# A helical minibinder against the strands of a YadA-like protein

A lone tryptophan stands at one end of the binding site on this YadA-like family protein from Gammaproteobacteria. The rest of the site is mostly β-strand, rich in small and hydrophobic residues. The starting minibinder, 69 residues long, lays two helices across the strands and its connecting loop against the tryptophan. All structures and binding effects here come from calculation, not experiment.

Target sequence: MGAIDDRVTNLGDQMQQAFYDTNQRIDDVKKHANAGIAAAMALEAAPYLAGKYTYAVGAAYHGGENAVGVTLRKTADNGRWSLSGGVAAASQGDPSFRVGLSGSFN

Starting binder: SSPEKTAKLAEAAEAIAKKWMQKLKELEVKEPDSPEDIKKMLEVMTELGKKLAEELSEKVKEIEEMEKE

This is the structural model for those sequences.
């Protein structure tokens, strides 16, 4: 068995391992993407109520992944502006958060 | 997932909401008077949001690990 035959066999094994590893990475990327979508879907809007702290809890499912989220809103006494934020965690992946300021014009 | 897991996750999320409210009350958030006030408020909310998101994620992981037993 010549050295070339051994090198062809080793290359074939390396190629098969690379295909297997790539498919696993594609599956992981898909799972993380679906988890991120579920996390975004889980952010339920908190009610806009003048002078109050309000909250909402949400849950979502997307593509085999689950997430839970919570939002909090503080609306000014005159109802003119709100500060809001949300945090979410999915069955995998990094946690998510958002913040926002909203208001009204006369 | 099971109904018990969903209930535990909802309880964890509600606890995060209460902690968030408490921290905002401590900061005495007020109507912003200037672009600089808005910037400072968003920076504080962002730092707080990162911390609370990590706490929620850790609680979710704990709940997931408990159900393996």
């Amino acid at each position: 068995m010549g050295a070339i035959d051994d090198r062809v066999t080793n290359l074939g094994d390396q190629m098969q391992q690379a295909f297997y590893d790539t498919n696993q990475r594609i599956d992981d990327v898909k799972k993380h993407a679906n988890a991120g979508i579920a996390a975004a879907m889980a952010l339920e809007a908190a009610p806009y109520l003048a002078g109050k702290y309000t909250y909402a809890v949400g849950a979502a499912y997307h593509g085999g992944e689950n997430a839970v989220g919570v939002t909090l809103r503080k609306t000014a006494d005159n109802g003119r502006w709100s500060l809001s934020g949300g945090v979410a965690a999915a069955s995998q992946g990094d946690p998510s958060f958002r913040v926002g300021l909203s208001g009204s014009f006369n | 997932s099971s109904p018990e897991k969903t209930a535990k996750l909802a309880e964890a999320a509600e606890a995060i909401a209460k902690k968030w409210m408490q921290k905002l009350k401590e900061l005495e958030v007020k109507e912003p008077d200037s672009p600089e006030d808005i910037k400072k408020m968003l920076e504080v909310m962002t730092e707080l949001g990162k911390k609370l998101a990590e706490e929620l994620s850790e609680k979710v992981k704990e709940i997931e690990e408990m159900e393996k037993e």

Each mutant is made from the incumbent, the best design so far, and compared with it.

## The middle and end of the interface

The first mutant has isoleucine in place of Trp20, a first-helix residue that covers target Leu72, Gly85, Gly86 and Val87. Predicted affinity is lower. No reliable binding pose emerges, perhaps because isoleucine cannot span the flat patch left by the glycines.

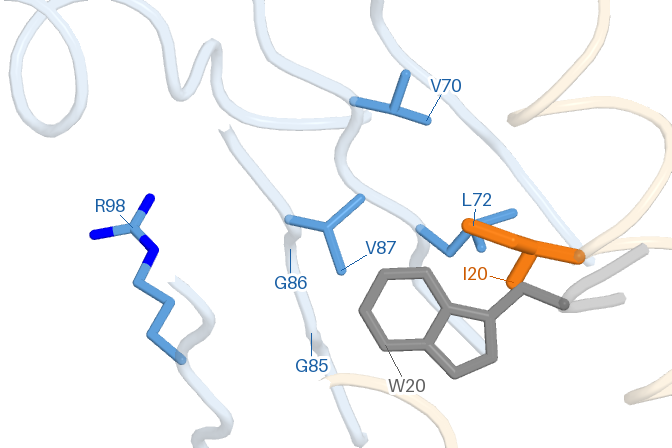
Isoleucine in place of Trp20 near target Leu72, Gly85, Gly86 and Val87, with the old side chain gray, the new one orange and target residues blue. The close-ups each come from a single predicted structure, whose polar contacts are dashed; a bond that most other predictions lack is treated as absent in the text.

Late in the second helix, methionine goes in place of Glu64, which only grazes target Ser91. This is predicted to be beneficial, and the mutant becomes the incumbent. Met64 is just as marginal a contact, so local packing does not explain the gain. Elsewhere, binder Met21 adds target Thr54 and Tyr55, the backbone of binder Val29 hydrogen-bonds to target Lys74, and Trp20 loses contacts.

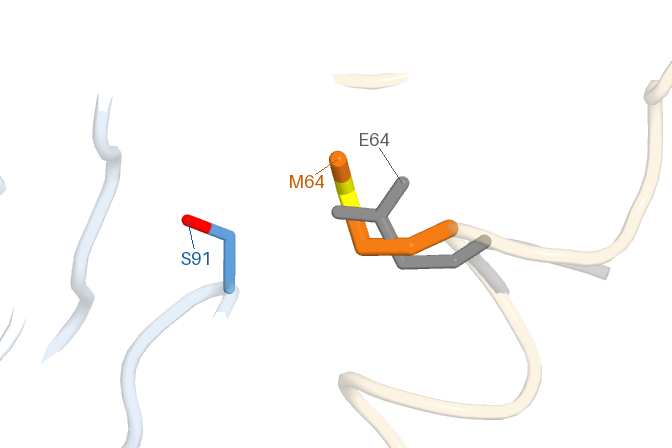
Methionine in place of Glu64, beside target Ser91.

## The aromatic edge and the loop

One mutant combines glutamine in place of Met21, which touches target Tyr53, Thr54, Tyr55 and Leu72, with leucine in place of Glu31, which rests on target Trp81. The predicted loss is large. Gln21 keeps only Tyr53. Leu31 adds target Lys74, Thr75 and Ala76, but binder Val29 loses its hydrogen bond and packing. Either poorer hydrophobic cover or a displaced loop could be responsible.

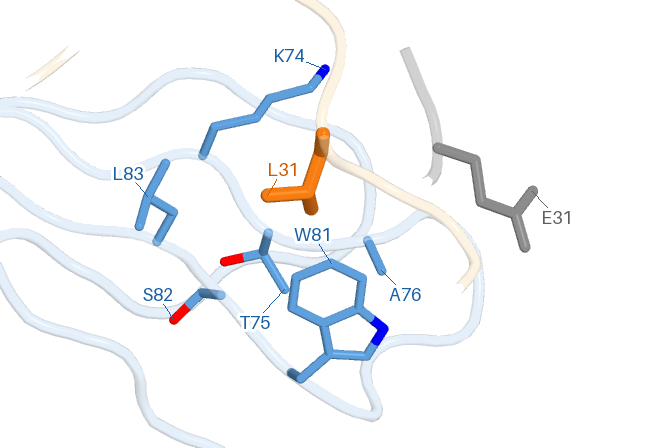
Leucine in place of Glu31 near target Lys74, Thr75, Ala76 and Trp81, with the old binder overlaid on the new pose.

Isoleucine in place of Leu24 alters a first-helix contact with target Tyr53. It comes out far behind in the prediction. Ile24 keeps Tyr53 and adds target Leu72, but binder Glu14 loses its hydrogen bond to target Tyr55. Branching close to the backbone may shift how the helix sits.

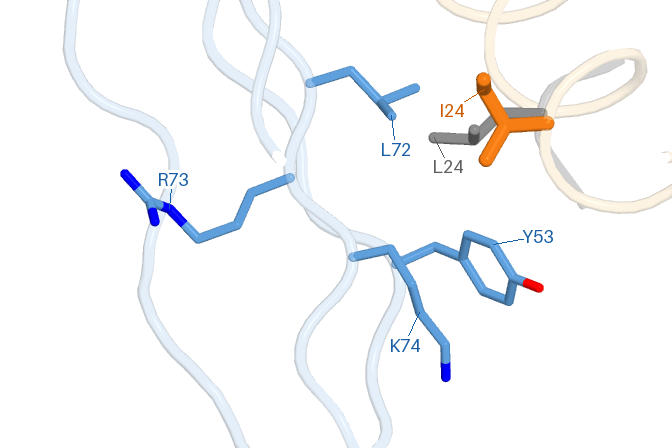
Isoleucine in place of Leu24, near target Tyr53 and Leu72.

Methionine is next tried in place of both Leu24, on target Tyr53, and Leu56, on target Val68, Val87, Ala88 and Ala89. The pair underperforms in silico. Met24 retains Tyr53, while Met56 trades the two alanines for target Gly69, and the Glu14 hydrogen bond again disappears. Leucine's shape may fit better at either position.

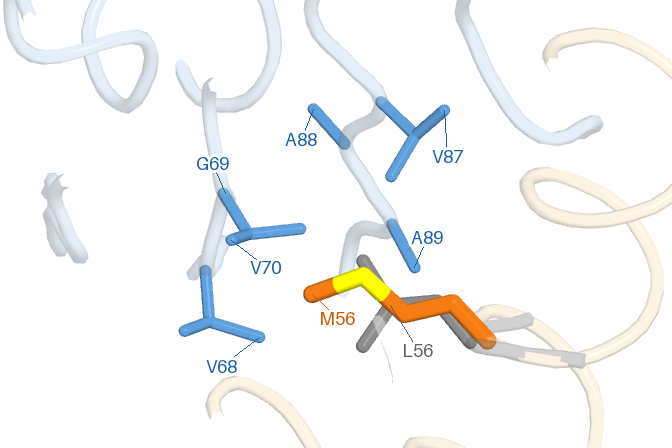
Methionine in place of Leu56, among target Val68, Gly69, Val87, Ala88 and Ala89.

In the loop, isoleucine goes in place of Glu31, the neighbor of target Trp81. Predicted affinity is much lower. Ile31 touches Trp81 and target Ala76, while binder Val29 loses the same contacts as it did alongside Leu31. A hydrophobic residue here seems to draw the loop out of position.

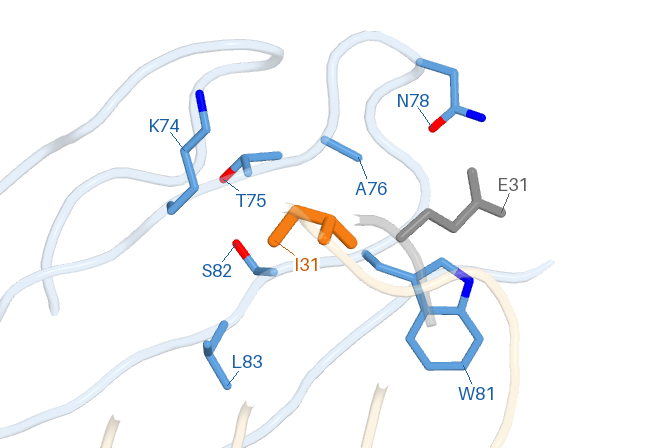
Isoleucine in place of Glu31, near target Ala76 and Trp81.

## The helix faces

Leucine in place of Glu14, the hydrogen-bond partner of target Tyr55, is paired with aspartate in place of Leu52, which lies on target Val87. The combination is predicted to be strongly deleterious. Leu14 packs against Tyr55 but cannot hydrogen-bond through its side chain, and Asp52 has no lasting contact. The missing bond and a charge near hydrophobic strands are both plausible causes.

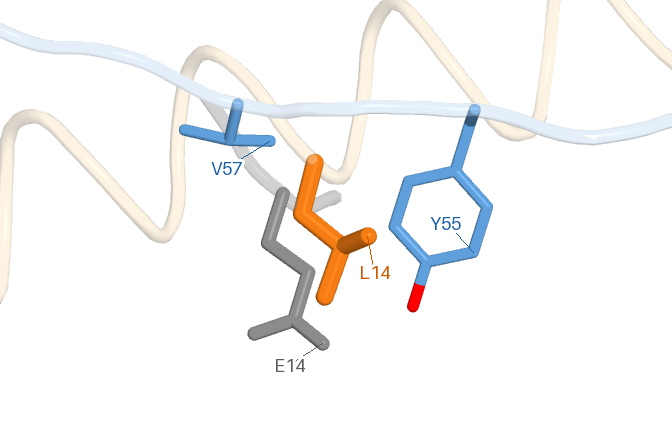
Leucine in place of Glu14, beside target Tyr55 and Val57.

Another mutant carries isoleucine in place of Ala13, which lightly brushes target Val57 and Val70. The result is a large predicted loss. Ile13 packs against target Val68 and Val70, but binder Glu14 and Met21 lose their contacts with target Tyr55. The added bulk probably props the helix away from that tyrosine.

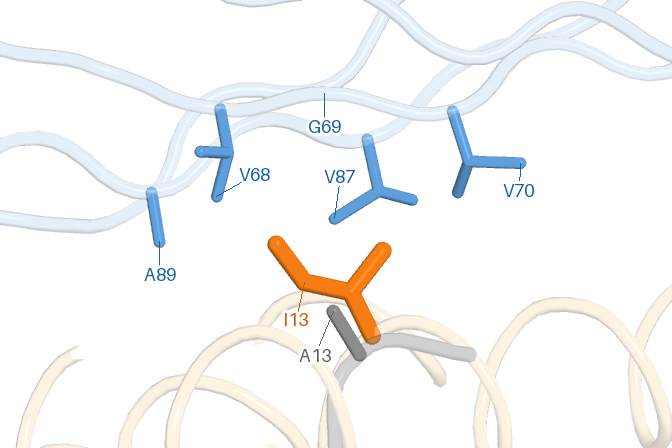
Isoleucine in place of Ala13 near target Val68 and Val70, with the old binder overlaid on the new pose.

## The loop beside target Lys74

Serine in place of Glu28, which skims target Lys74, accompanies phenylalanine in place of Val29, which hydrogen-bonds to Lys74 through its backbone and touches target Trp81 and Leu83. Together they are predicted to be neutral and are not kept. Ser28 makes no stable contact, and Phe29 keeps the packing without the hydrogen bond. A new salt bridge from binder Glu31 to target Arg80 may compensate.

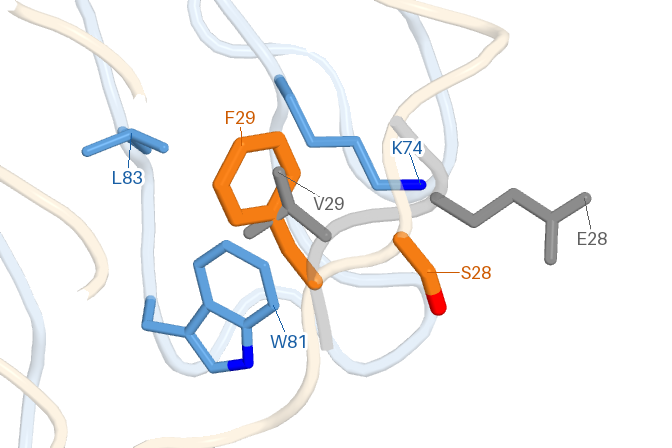
Phenylalanine in place of Val29 and serine in place of Glu28, near target Lys74, Trp81 and Leu83.

## Along the central strands

Methionine in place of Thr6, which has no regular contact, comes with glutamate in place of Gly49, which hardly reaches target Val87. This mutant outperforms the incumbent in silico and replaces it. Met6 covers target Ala59 and Ala60. Glu49 lies against target Gly85, Val87 and Phe97 and hydrogen-bonds to the backbone of Gly86, which has no side chain to shield it. Both appear to fill vacant space, and their contributions cannot be separated.

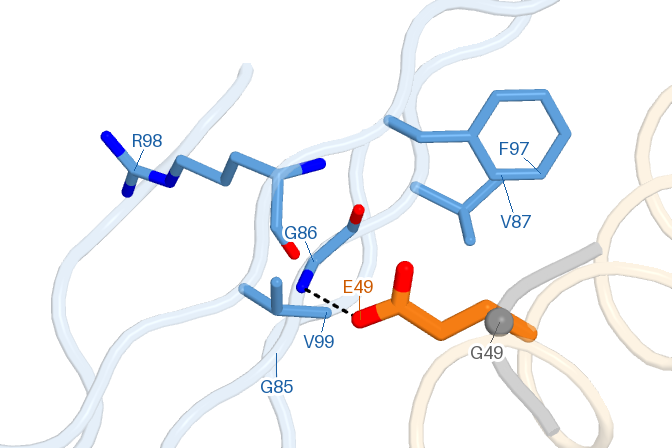
Glutamate in place of Gly49, near target Gly85, Gly86, Val87 and Phe97.

Leucine in place of Ile16 changes a first-helix residue that now lacks a persistent contact. Predicted affinity is about the same, so the incumbent stays. Leu16 also sits clear of the target, which probably explains the tolerance.

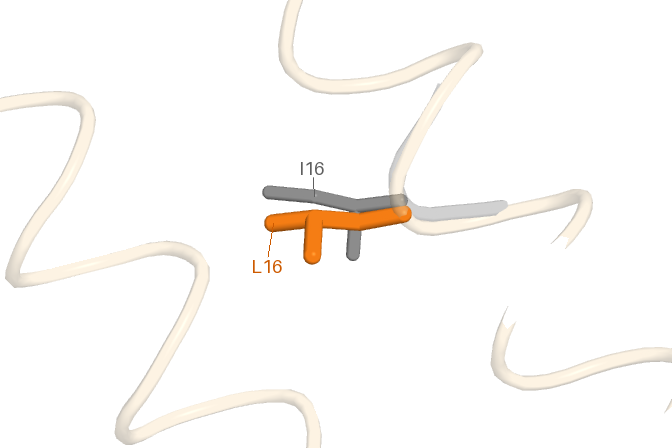
Leucine in place of Ile16, with no target residue near enough to draw.

Lysine then goes in place of Ala10, at the fringe of target Val57 and Val68. There is no clear predicted gain or loss, and it is not retained. Lys10 only brushes target Val57 and Ala59, apparently leaving its charge in solvent.

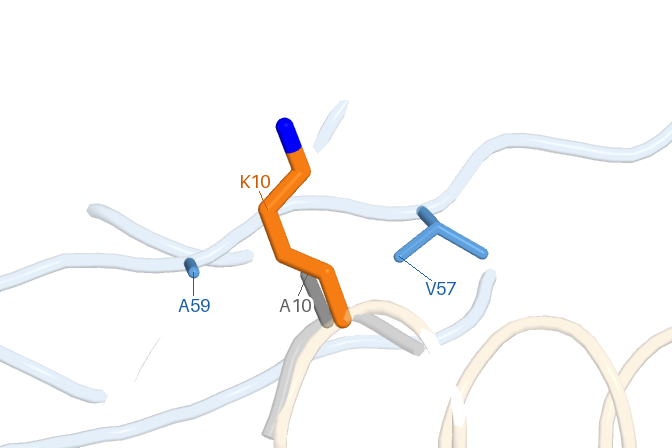
Lysine in place of Ala10, near target Val57 and Ala59.

Glycine is tried in place of Ala13, which by now packs against target Val68. It comes out ahead in the prediction and is carried forward. Gly13 makes only faint contact with target Val57, Val68 and Val70. Although glycine usually destabilizes helices, the results with glycine and isoleucine suggest that this spot has very little room.

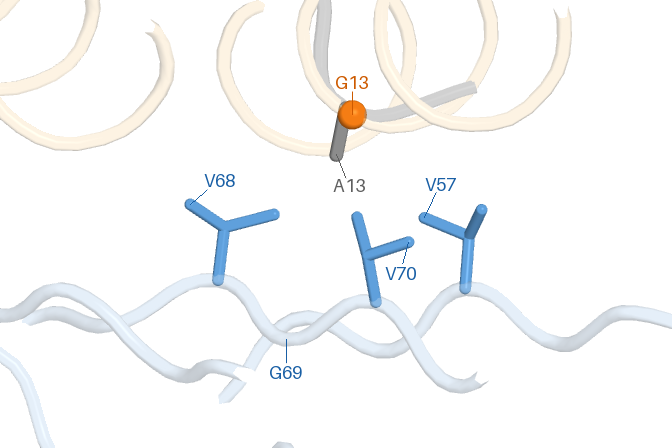
Glycine in place of Ala13, facing target Val57, Val68 and Val70.

## The flanking tyrosines and the second helix

Alanine in place of Leu24 shortens the side chain resting on target Tyr53. A predicted loss follows. Ala24 scarcely reaches Tyr53 or target Leu72, and the Val29 hydrogen bond is lost. Given the earlier isoleucine result, the position seems to need both leucine's size and its shape.

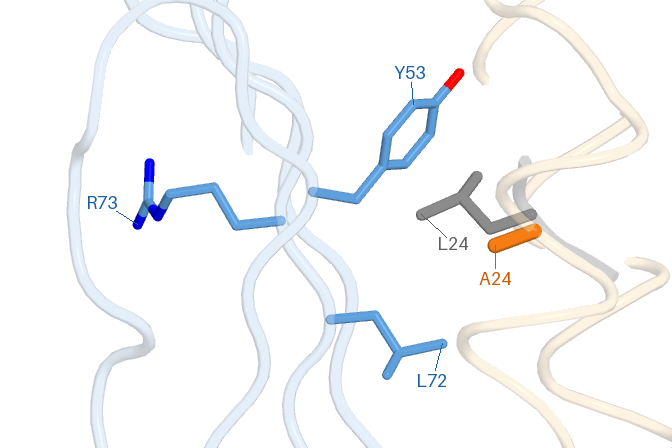
Alanine in place of Leu24, near target Tyr53 and Leu72.

Phenylalanine in place of Met6, on target Ala59 and Ala60, is combined with tyrosine in place of Lys30, a glancing contact of target Trp81. Predicted affinity is lower. Phe6 exchanges Ala59 for target Tyr61, and Tyr30 remains peripheral. A rigid ring may suit the alanines less well than methionine does, though neither mutation is tested alone.

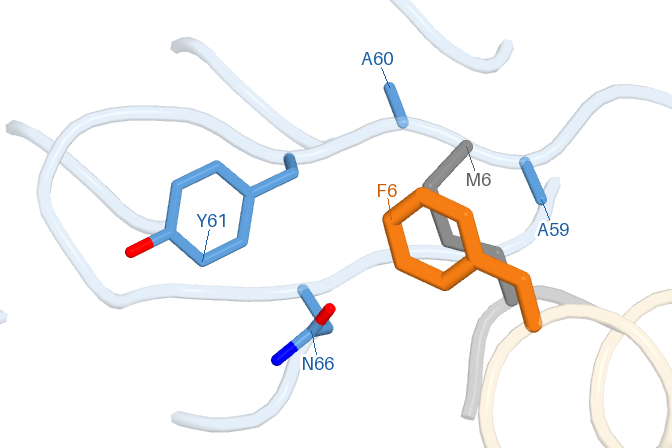
Phenylalanine in place of Met6, near target Ala59, Ala60 and Tyr61.

In the second helix, tyrosine goes in place of Leu52, on target Val70 and Val87, and valine in place of Ala53, on target Pro95 and Phe97. The mutant is level with the incumbent in the prediction and is not adopted. Tyr52 has no consistent contact, while Val53 touches Val87 and Pro95. New contacts from binder Ser1 to target Tyr61 and Asn66 may offset the lost packing.

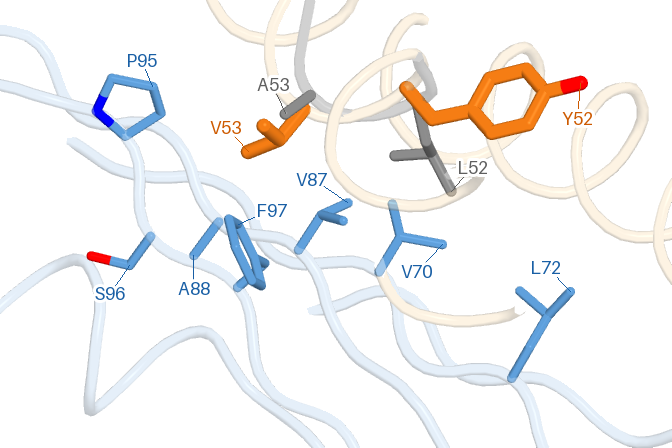
Valine in place of Ala53 and tyrosine in place of Leu52, near target Val70, Val87, Pro95 and Phe97.

## What the target favors

The best design carries Met6, Gly13, Glu49 and Met64. It comes out far ahead of the starting binder in the prediction, with a confidently modelled interface.

Final binder: SSPEKMAKLAEAGEAIAKKWMQKLKELEVKEPDSPEDIKKMLEVMTELEKKLAEELSEKVKEIMEMEKE

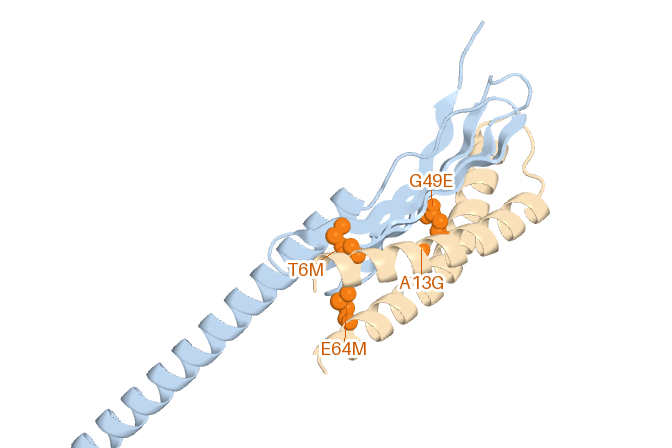
The final complex, with the target pale blue, the binder pale orange and the side chains that differ from the start as orange spheres.

The predictions favor hydrophobic side chains spread across the strands. Binder Met21 and Leu24 cover target Tyr53, Val29 and Met41 meet target Trp81 and Leu83, and Met45, Leu52 and Leu56 line the center. Methionine suits binder position 64 and, in combination with Glu49, position 6. The favored hydrogen bonds run from binder Glu14 to target Tyr55, from the Val29 backbone to target Lys74, and from Glu49 to the target Gly86 backbone. Position 13 is best kept minimal, whereas positions 10 and 16 tolerate the changes tried.

The predictions argue against bulk at binder position 13, branched hydrophobic residues at 31, replacing Leu24, and isoleucine at 20, even though Trp20 makes no firm contact in the final model. Extra contacts at one position tend to be disfavored when they unseat the first helix or the loop.